# Side-chain replacements in a nanobody against a glutaredoxin domain

A surface that mixes nonpolar side chains with charges poses a chemical problem: a binder must cover the former without stranding the latter away from water. The site examined here, on a glutaredoxin domain-containing protein from Verrucomicrobiota, combined both across a strand, neighboring loops and a helix. All structures and binding effects described here were computational predictions, not measurements.

Target sequence: MRLVSMTPILYVKMGCPYCKAATDYLDERGIGYEKVDVRGSDSGMKKLQDLSGQTKTPTMDWNGEVLADFGTDELEEFLKDKVAA

Starting nanobody (VHH) sequence: QVQLVESGGSLVQPGGSLRLSCAASGRTSSINVMGWFRQAPGKEREFVAAITSLGGTINYADSAKGRFTLSRDNTKNTVYLQMNSLKPDDTAVYYCAALKVPTRNVENVPYDYWGQGTQVTVSS

Here is the predicted structure of the unmutated complex.
């Protein structure tokens, strides 16, 4: 259970197709996360900018490791060493 | 932390070719994007090309497509910009830059580390 102790945070915007692809990818694989909709949260938008230097979504904060403005190919590669099979 | 050193800038004739190199040293494991920007006198600095460690994706500005090729050595600490069919409009100081956060958005984000620049001059 190498990765069970932390809940990653996924920053999204309502209606973003890449955001839906990211949540679908995570949900299908049973990977837990907290979702922050930055259009509904000024503090969420600020955290997104502080983490990534941009406002694009989806952006993942995996226990301090950040992946910004990604598609599912990038997400899969990013998660290879973080999620046991 | 990370130092970037460019080389290869020179005076060339229109239609000529030039290869720029950028070597990274220091805490290079923290780098996830390496690329090139350029700035001509009196103009804003503009994106040229960048390569991501995640997936190895290469992005080019429209002005570079078809003429410039970005590559990375096997150690991933050095990137090269092969510039062909050079035009006077390519005259600029070319800067190597590196970004810690992996992202597809390599063009419009602030980069964390910058080299000193290398001058490319294409005489008409």
């Amino acid at each position: 259970m190498r990765l069970v102790s932390m809940t990653p945070i996924l920053y999204v915007k309502m209606g973003c197709p890449y955001c839906k692809a990211a949540t679908d990818y995570l949900d299908e694989r049973g990977i837990g996360y907290e979702k922050v909709d930055v259009r509904g949260s000024d503090s969420g938008m600020k955290k997104l900018q502080d983490l990534s230097g941009q406002t694009k979504t989806p952006t993942m904060d995996w226990n301090g490791e950040v992946l910004a403005d990604f598609g599912t190919d990038e997400l899969e590669e990013f998660l290879k060493d973080k999620v046991a099979a | 932390q990370v130092q970037l050193v460019e080389s290869g800038g020179s005076l060339v004739q229109p239609g000529g070719s030039l290869r720029l190199s950028c070597a990274a040293s220091g805490r290079t494991s923290s780098i996830n994007v390496m690329g090139w920007f350029r700035q001509a006198p009196g103009k804003e600095r503009e994106f040229v090309a960048a390569i991501t460690s995640l997936g190895g994706t290469i992005n080019y500005a429209d002005s570079a497509k078809g003429r410039f090729t970005l590559s990375r050595d096997n150690t991933k600490n050095t990137v090269y910009l092969q510039m062909n069919s050079l035009k006077p409009d390519d005259t600029a100081v070319y800067y190597c830059a590196a970004l810690k956060v992996p992202t597809r958005n390599v063009e419009n984000v602030p980069y964390d580390y910058w080299g000193q620049g290398t001058q490319v001059t294409v005489s008409s």

Numbering is sequential along each chain. Replacements were always in the nanobody, and each candidate was compared with its parent, the best design up to that point.

## 1. V101M, P102W and N108S

In CDR3, V101 touched target V66, while P102 lay against target V66 and L67 and made a backbone hydrogen bond with A68. N108 had no steady contact. The predicted effect of the three replacements on binding was strongly favorable, and all were carried forward.

M101 reached target S52, V66 and A68. W102 formed backbone hydrogen bonds with V66 and A68 and rested against L67, F70 and E74, while S108 stayed free. Nanobody R104 gained a salt bridge with target E74 but lost Y18 and a backbone bond with D69. Broader nonpolar coverage and the added strand pairing probably helped, although this candidate could not apportion credit.

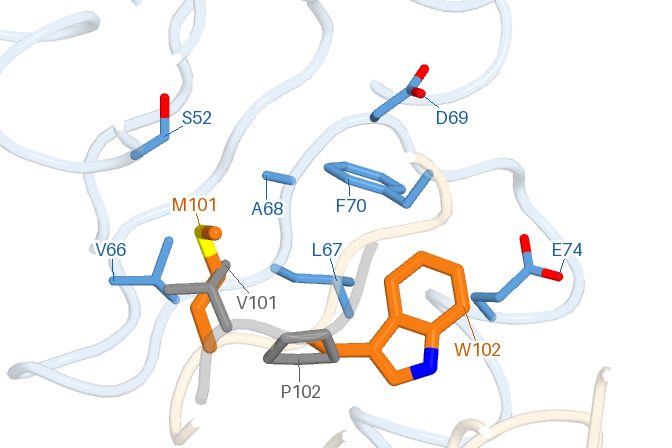
P102W and V101M near target V66, L67, A68, F70 and E74, with old side chains gray, new ones orange and target residues blue. The close-ups each come from a single predicted structure, whose polar contacts are dashed; the description keeps to bonds found in a majority of the models.

## 2. L54I

L54, in CDR2, lay against E74, E77 and F78 of the target helix. With L54I, binding was predicted to be better, and this candidate became the parent.

I54 touched the same residues, while nanobody G55 lost a backbone hydrogen bond to target E77. Isoleucine may have fitted the helix more closely, but the contacts did not explain the gain.

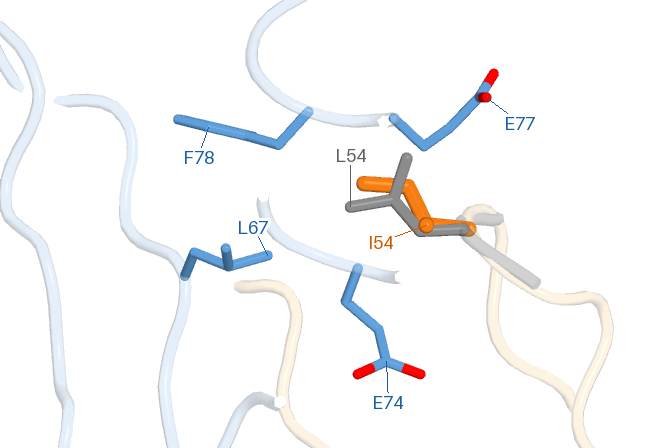
L54I beside target L67, E74, E77 and F78.

## 3. M101R, R104I and S108I

M101 touched target S52 and V66, and S108 grazed G53. R104 hydrogen-bonded to the target backbone at A68 and D69 and formed a salt bridge with E74. This variant was predicted to bind far less tightly than the parent.

It could not be placed reliably on the target. Losing the salt bridge and putting a charge beside V66 were both plausible causes.

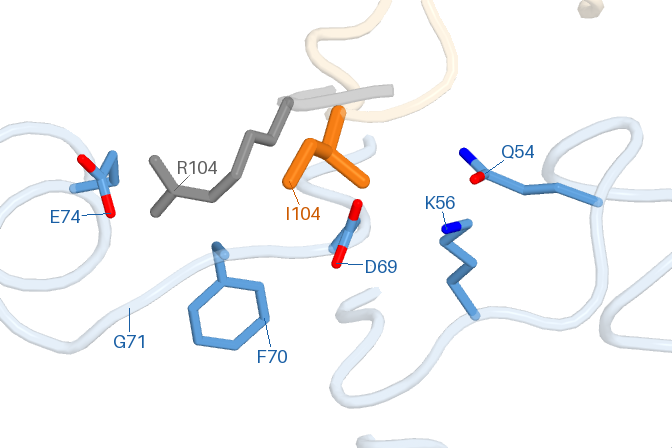
R104I laid onto the earlier design's pose, near target D69, F70 and E74.

## 4. M101V, W102G and S108N

M101 contacted target S52 and V66, W102 covered L67, F70 and E74, and S108 brushed G53. The computed effect on binding was severely detrimental.

V101 retained both contacts, and N108 had no steady partner. G102 kept the backbone bonds with V66 and A68 but lost the tryptophan's packing, while nanobody R104 switched its salt bridge from target E74 to D69. Strand pairing alone appeared insufficient.

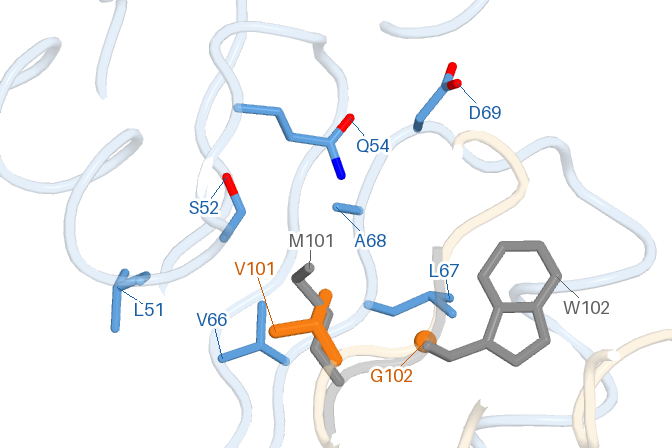
W102G and M101V near target S52, V66, L67 and A68.

## 5. I54T, W102Y and S108Q

I54 sat against the target helix, W102 spanned L67, F70 and E74, and S108 skimmed G53. With these replacements, binding was expected to be much poorer.

No dependable binding geometry emerged. Threonine and tyrosine each brought a hydroxyl and less nonpolar surface, which may have weakened packing, but none of the three replacements was isolated.

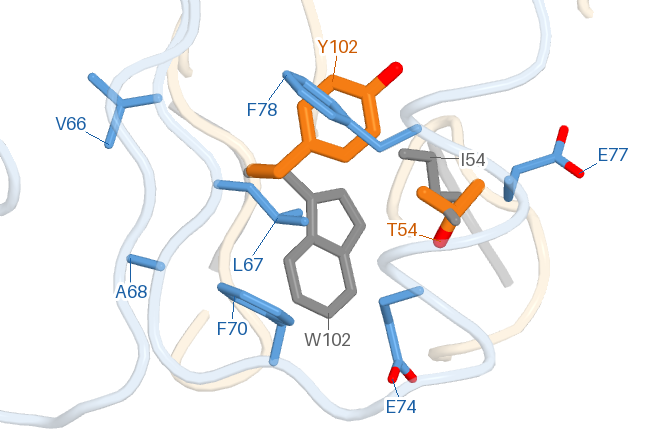
W102Y and I54T near target L67, F70, E74, E77 and F78.

## 6. V109R

V109 rested against target Q54. In the predictions, V109R alone left the nanobody binding far less tightly than the parent.

The modelled complex was too uncertain to assign contacts. A long, charged side chain probably suited this loop less well than compact valine.

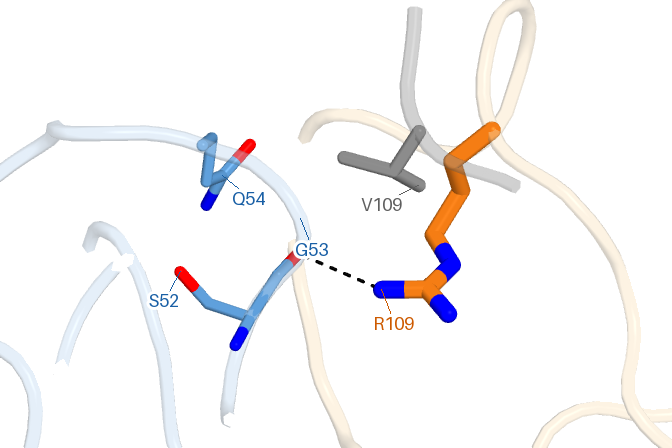
V109R beside target S52, G53 and Q54.

## 7. V106T

V106 had no persistent contact with the target. The predicted effect of V106T on binding was favorable, and the replacement was kept.

T106 likewise found no partner, and nanobody T103 lost its hydrogen bond to the backbone of target A68. The contacts did not account for the improvement, though a polar group may suit an exposed position.

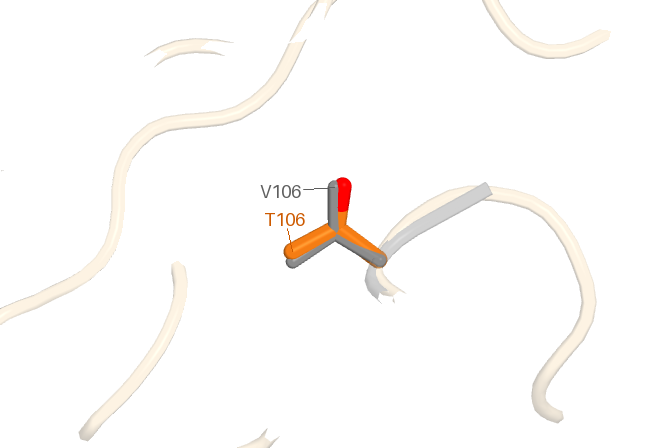
V106T, with no target residue close enough to be drawn.

## 8. N105R

N105 hydrogen-bonded to target Q54 and leaned against K56. With N105R, the computed binding was much poorer.

R105 bonded to Q54 through backbone and still touched K56, bringing two positive charges together. Repulsion probably compounded the loss of the asparagine amide.

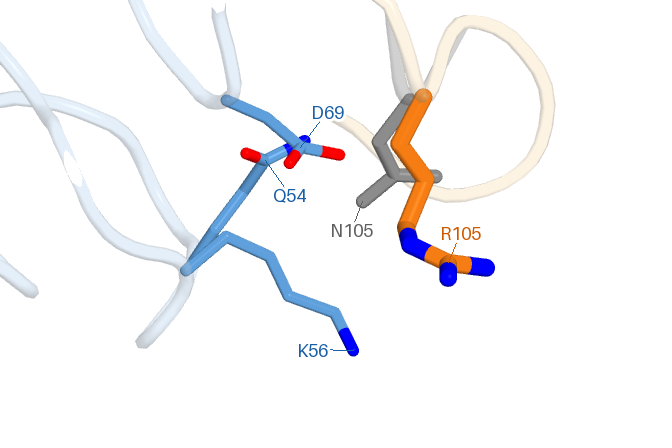
N105R beside target Q54, K56 and D69.

## 9. I54D, T103Y and V109E

I54 contacted target E74, E77 and F78. T103 hydrogen-bonded to target Q54 and touched A68, and V109 also met Q54. The variant was predicted to bind far more weakly than the parent.

Its position on the target was unresolved. Aspartate would face two glutamates and tyrosine might crowd the threonine's niche, but the individual costs could not be separated.

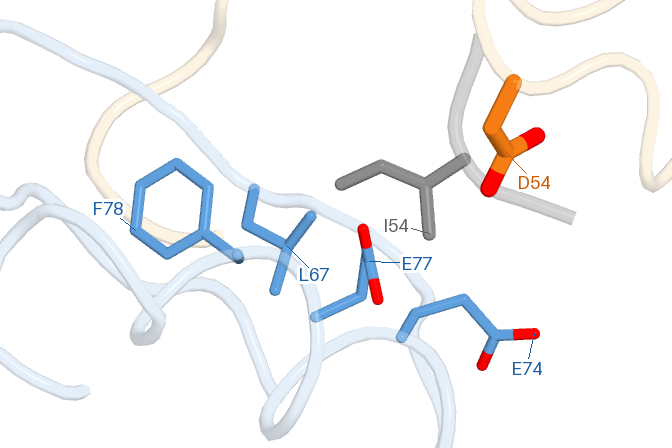
I54D laid onto the earlier design's pose, near target E74, E77 and F78.

## 10. R104N

R104 lay along target D69 and formed a salt bridge with E74. The modelled effect of R104N on binding was strongly detrimental.

No credible complex was obtained. Short, neutral asparagine presumably could not match arginine's reach and charge between these acidic residues.

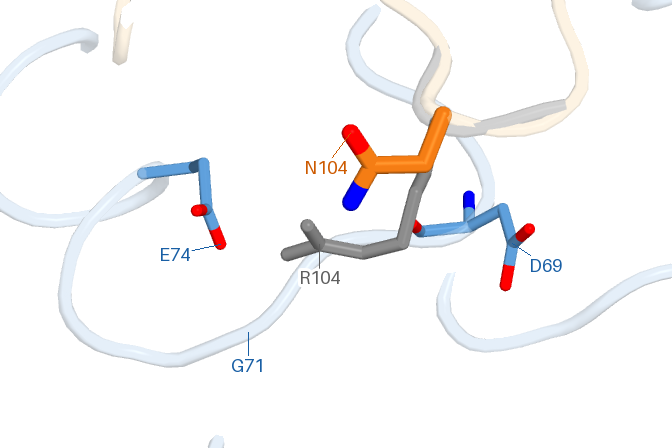
R104N laid onto the earlier design's pose, near target D69, G71 and E74.

## 11. G55L, M101V and W102G

G55 had no steady contact, M101 touched target S52, V66 and A68, and W102 covered L67, F70 and E74. With these replacements, binding was predicted to be poorer.

L55 reached target D73, E74 and E77, but V101 lost A68 and G102 kept only its backbone bonds. The decline was milder than for candidate 4, so leucine may have partly compensated, although the parents and position 108 also differed.

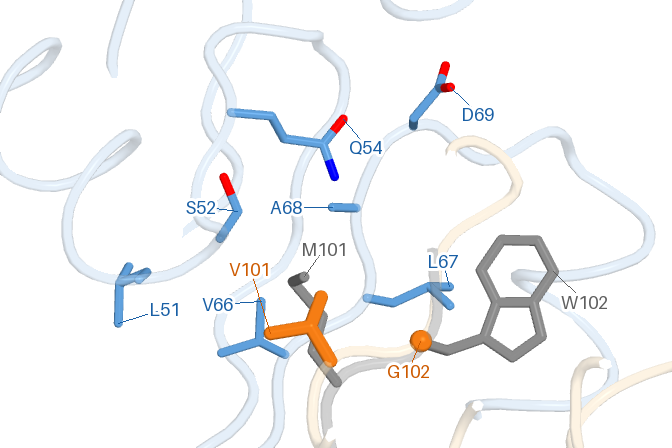
W102G and M101V near target S52, V66, L67 and A68.

## 12. M101K, R104Y and V109T

M101 met target S52, V66 and A68, R104 engaged D69 and E74, and V109 touched Q54. This variant was expected to bind much less tightly than the parent.

It gave no trustworthy pose. Like candidate 3, it added a charge at 101 and removed one at 104, and either could have been costly.

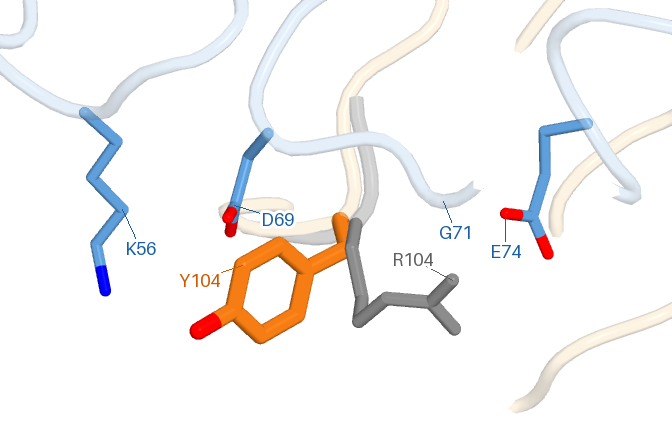
R104Y laid onto the earlier design's pose, near target K56, D69 and E74.

## 13. V109W

V109 contacted only target Q54. The predicted effect of V109W on binding was highly unfavorable.

The nanobody could not be positioned with confidence. Since both arginine and tryptophan fared badly here, limited room was a reasonable inference.

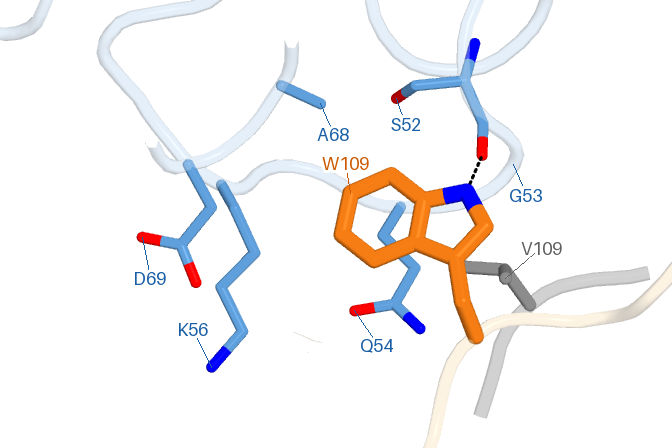
V109W near target S52, G53, Q54 and K56.

## 14. S108G

S108 made only glancing contact with target G53. With S108G, binding was predicted to be comparable, and the parent was retained.

G108 grazed the same residue, suggesting that the serine hydroxyl contributed little.

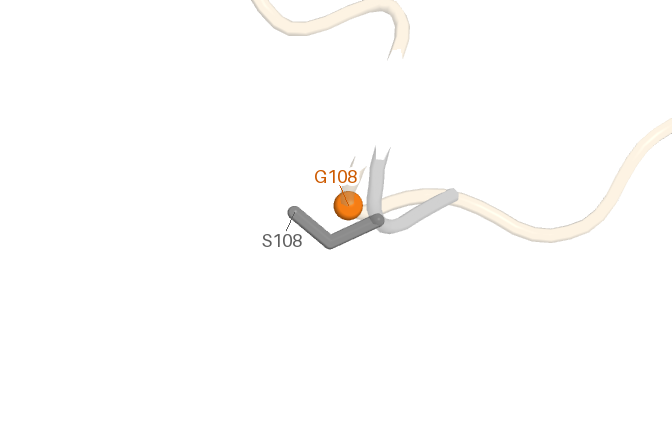
S108G, with no target residue close enough to be drawn.

## 15. W102P

W102 paired with the backbone of target V66 and A68 and lay against L67, F70 and E74. Taken alone, W102P was predicted to bind far less tightly than the parent.

P102 touched V66 and L67 and kept the A68 bond, but no longer reached F70 or E74. Lacking an amide hydrogen, it also lost the V66 bond. This isolated reversion supported a major role for tryptophan in the gain of candidate 1.

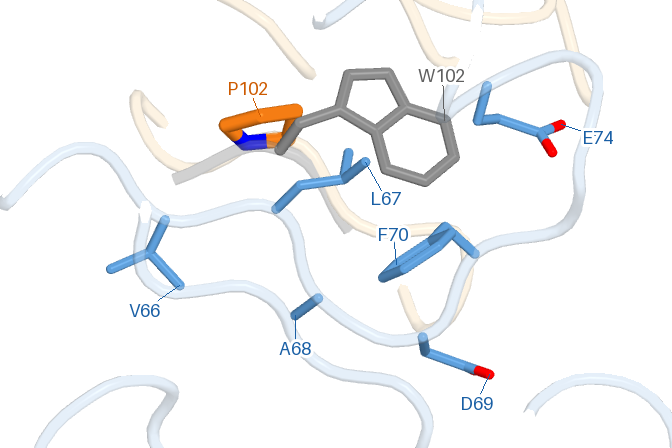
W102P near target V66, L67, A68, F70 and E74.

## 16. T103R

T103 hydrogen-bonded to target Q54 and sat against A68. The computed effect of T103R on binding was sharply detrimental.

No reliable arrangement was found. Arginine was probably too large for the space between the target's loop and strand, as tyrosine may have been earlier.

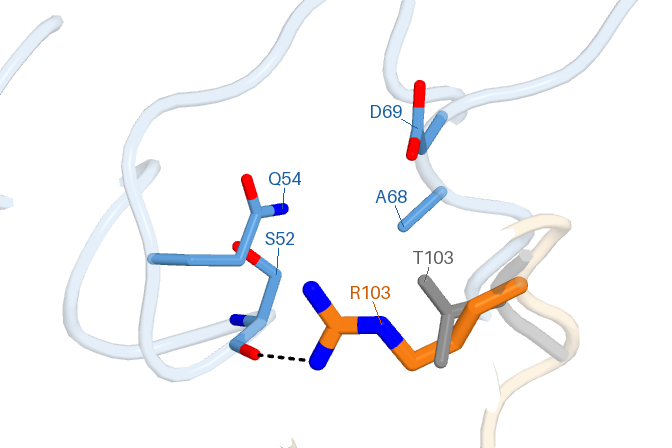
T103R near target S52, Q54, A68 and D69.

## 17. N105V

N105 made a hydrogen bond to target Q54 and touched K56. With N105V, binding was expected to be much poorer.

V105 only grazed Q54, K56 and D69, and nanobody T103 lost contact with target A68. Together with N105R, this suggested a need for a neutral side chain capable of hydrogen bonding.

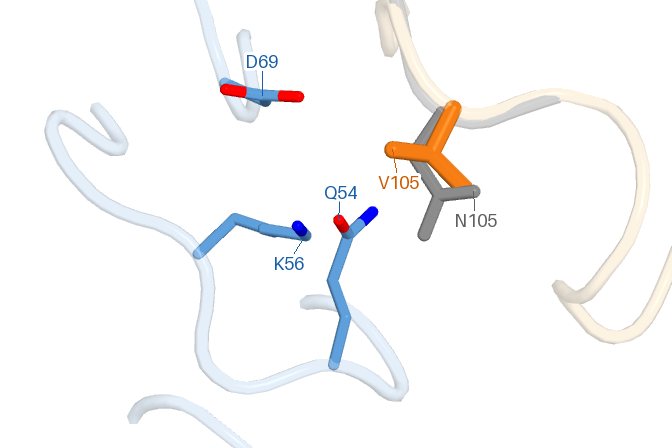
N105V beside target Q54, K56 and D69.

## What the predictions favored

The best design was candidate 7, carrying L54I, V101M, P102W, V106T and N108S. Its interface was modelled with confidence, and it was predicted to bind far better than the starting nanobody.

Final sequence: QVQLVESGGSLVQPGGSLRLSCAASGRTSSINVMGWFRQAPGKEREFVAAITSIGGTINYADSAKGRFTLSRDNTKNTVYLQMNSLKPDDTAVYYCAALKMWTRNTESVPYDYWGQGTQVTVSS

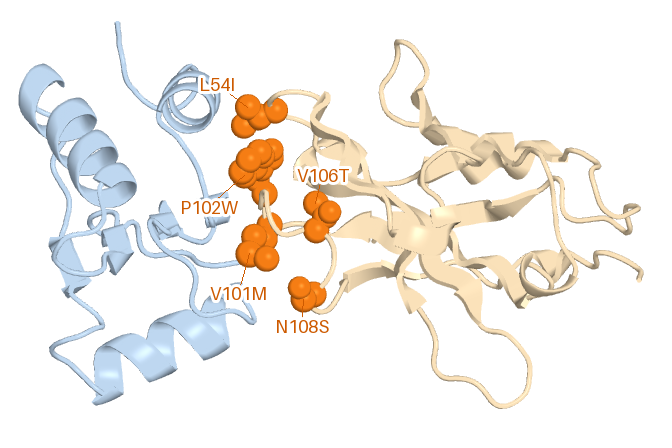
The final complex, with the target pale blue, the nanobody pale orange and side chains that differ from the start as orange spheres.

The predictions favored nonpolar coverage of the target's strand and helix: isoleucine at nanobody position 54 against E74, E77 and F78, and tryptophan at 102, pairing with the strand backbone while covering L67, F70 and E74. Methionine at 101 accompanied them but was never tested alone. Arginine at 104 complemented target D69 and E74, while the loop around target Q54 preferred modest, neutral partners in nanobody T103, N105 and V109. Away from the main contacts, threonine was preferred to valine at 106, and serine or glycine served at 108.

The predictions argued against proline at 102, bulk at 103 or 109, removing the charge at 104, and either a cation or a nonpolar side chain at 105. Glycine at 102, a charge at 101 and polar or acidic residues at 54 also fared poorly, though they were tested only in combination with other replacements.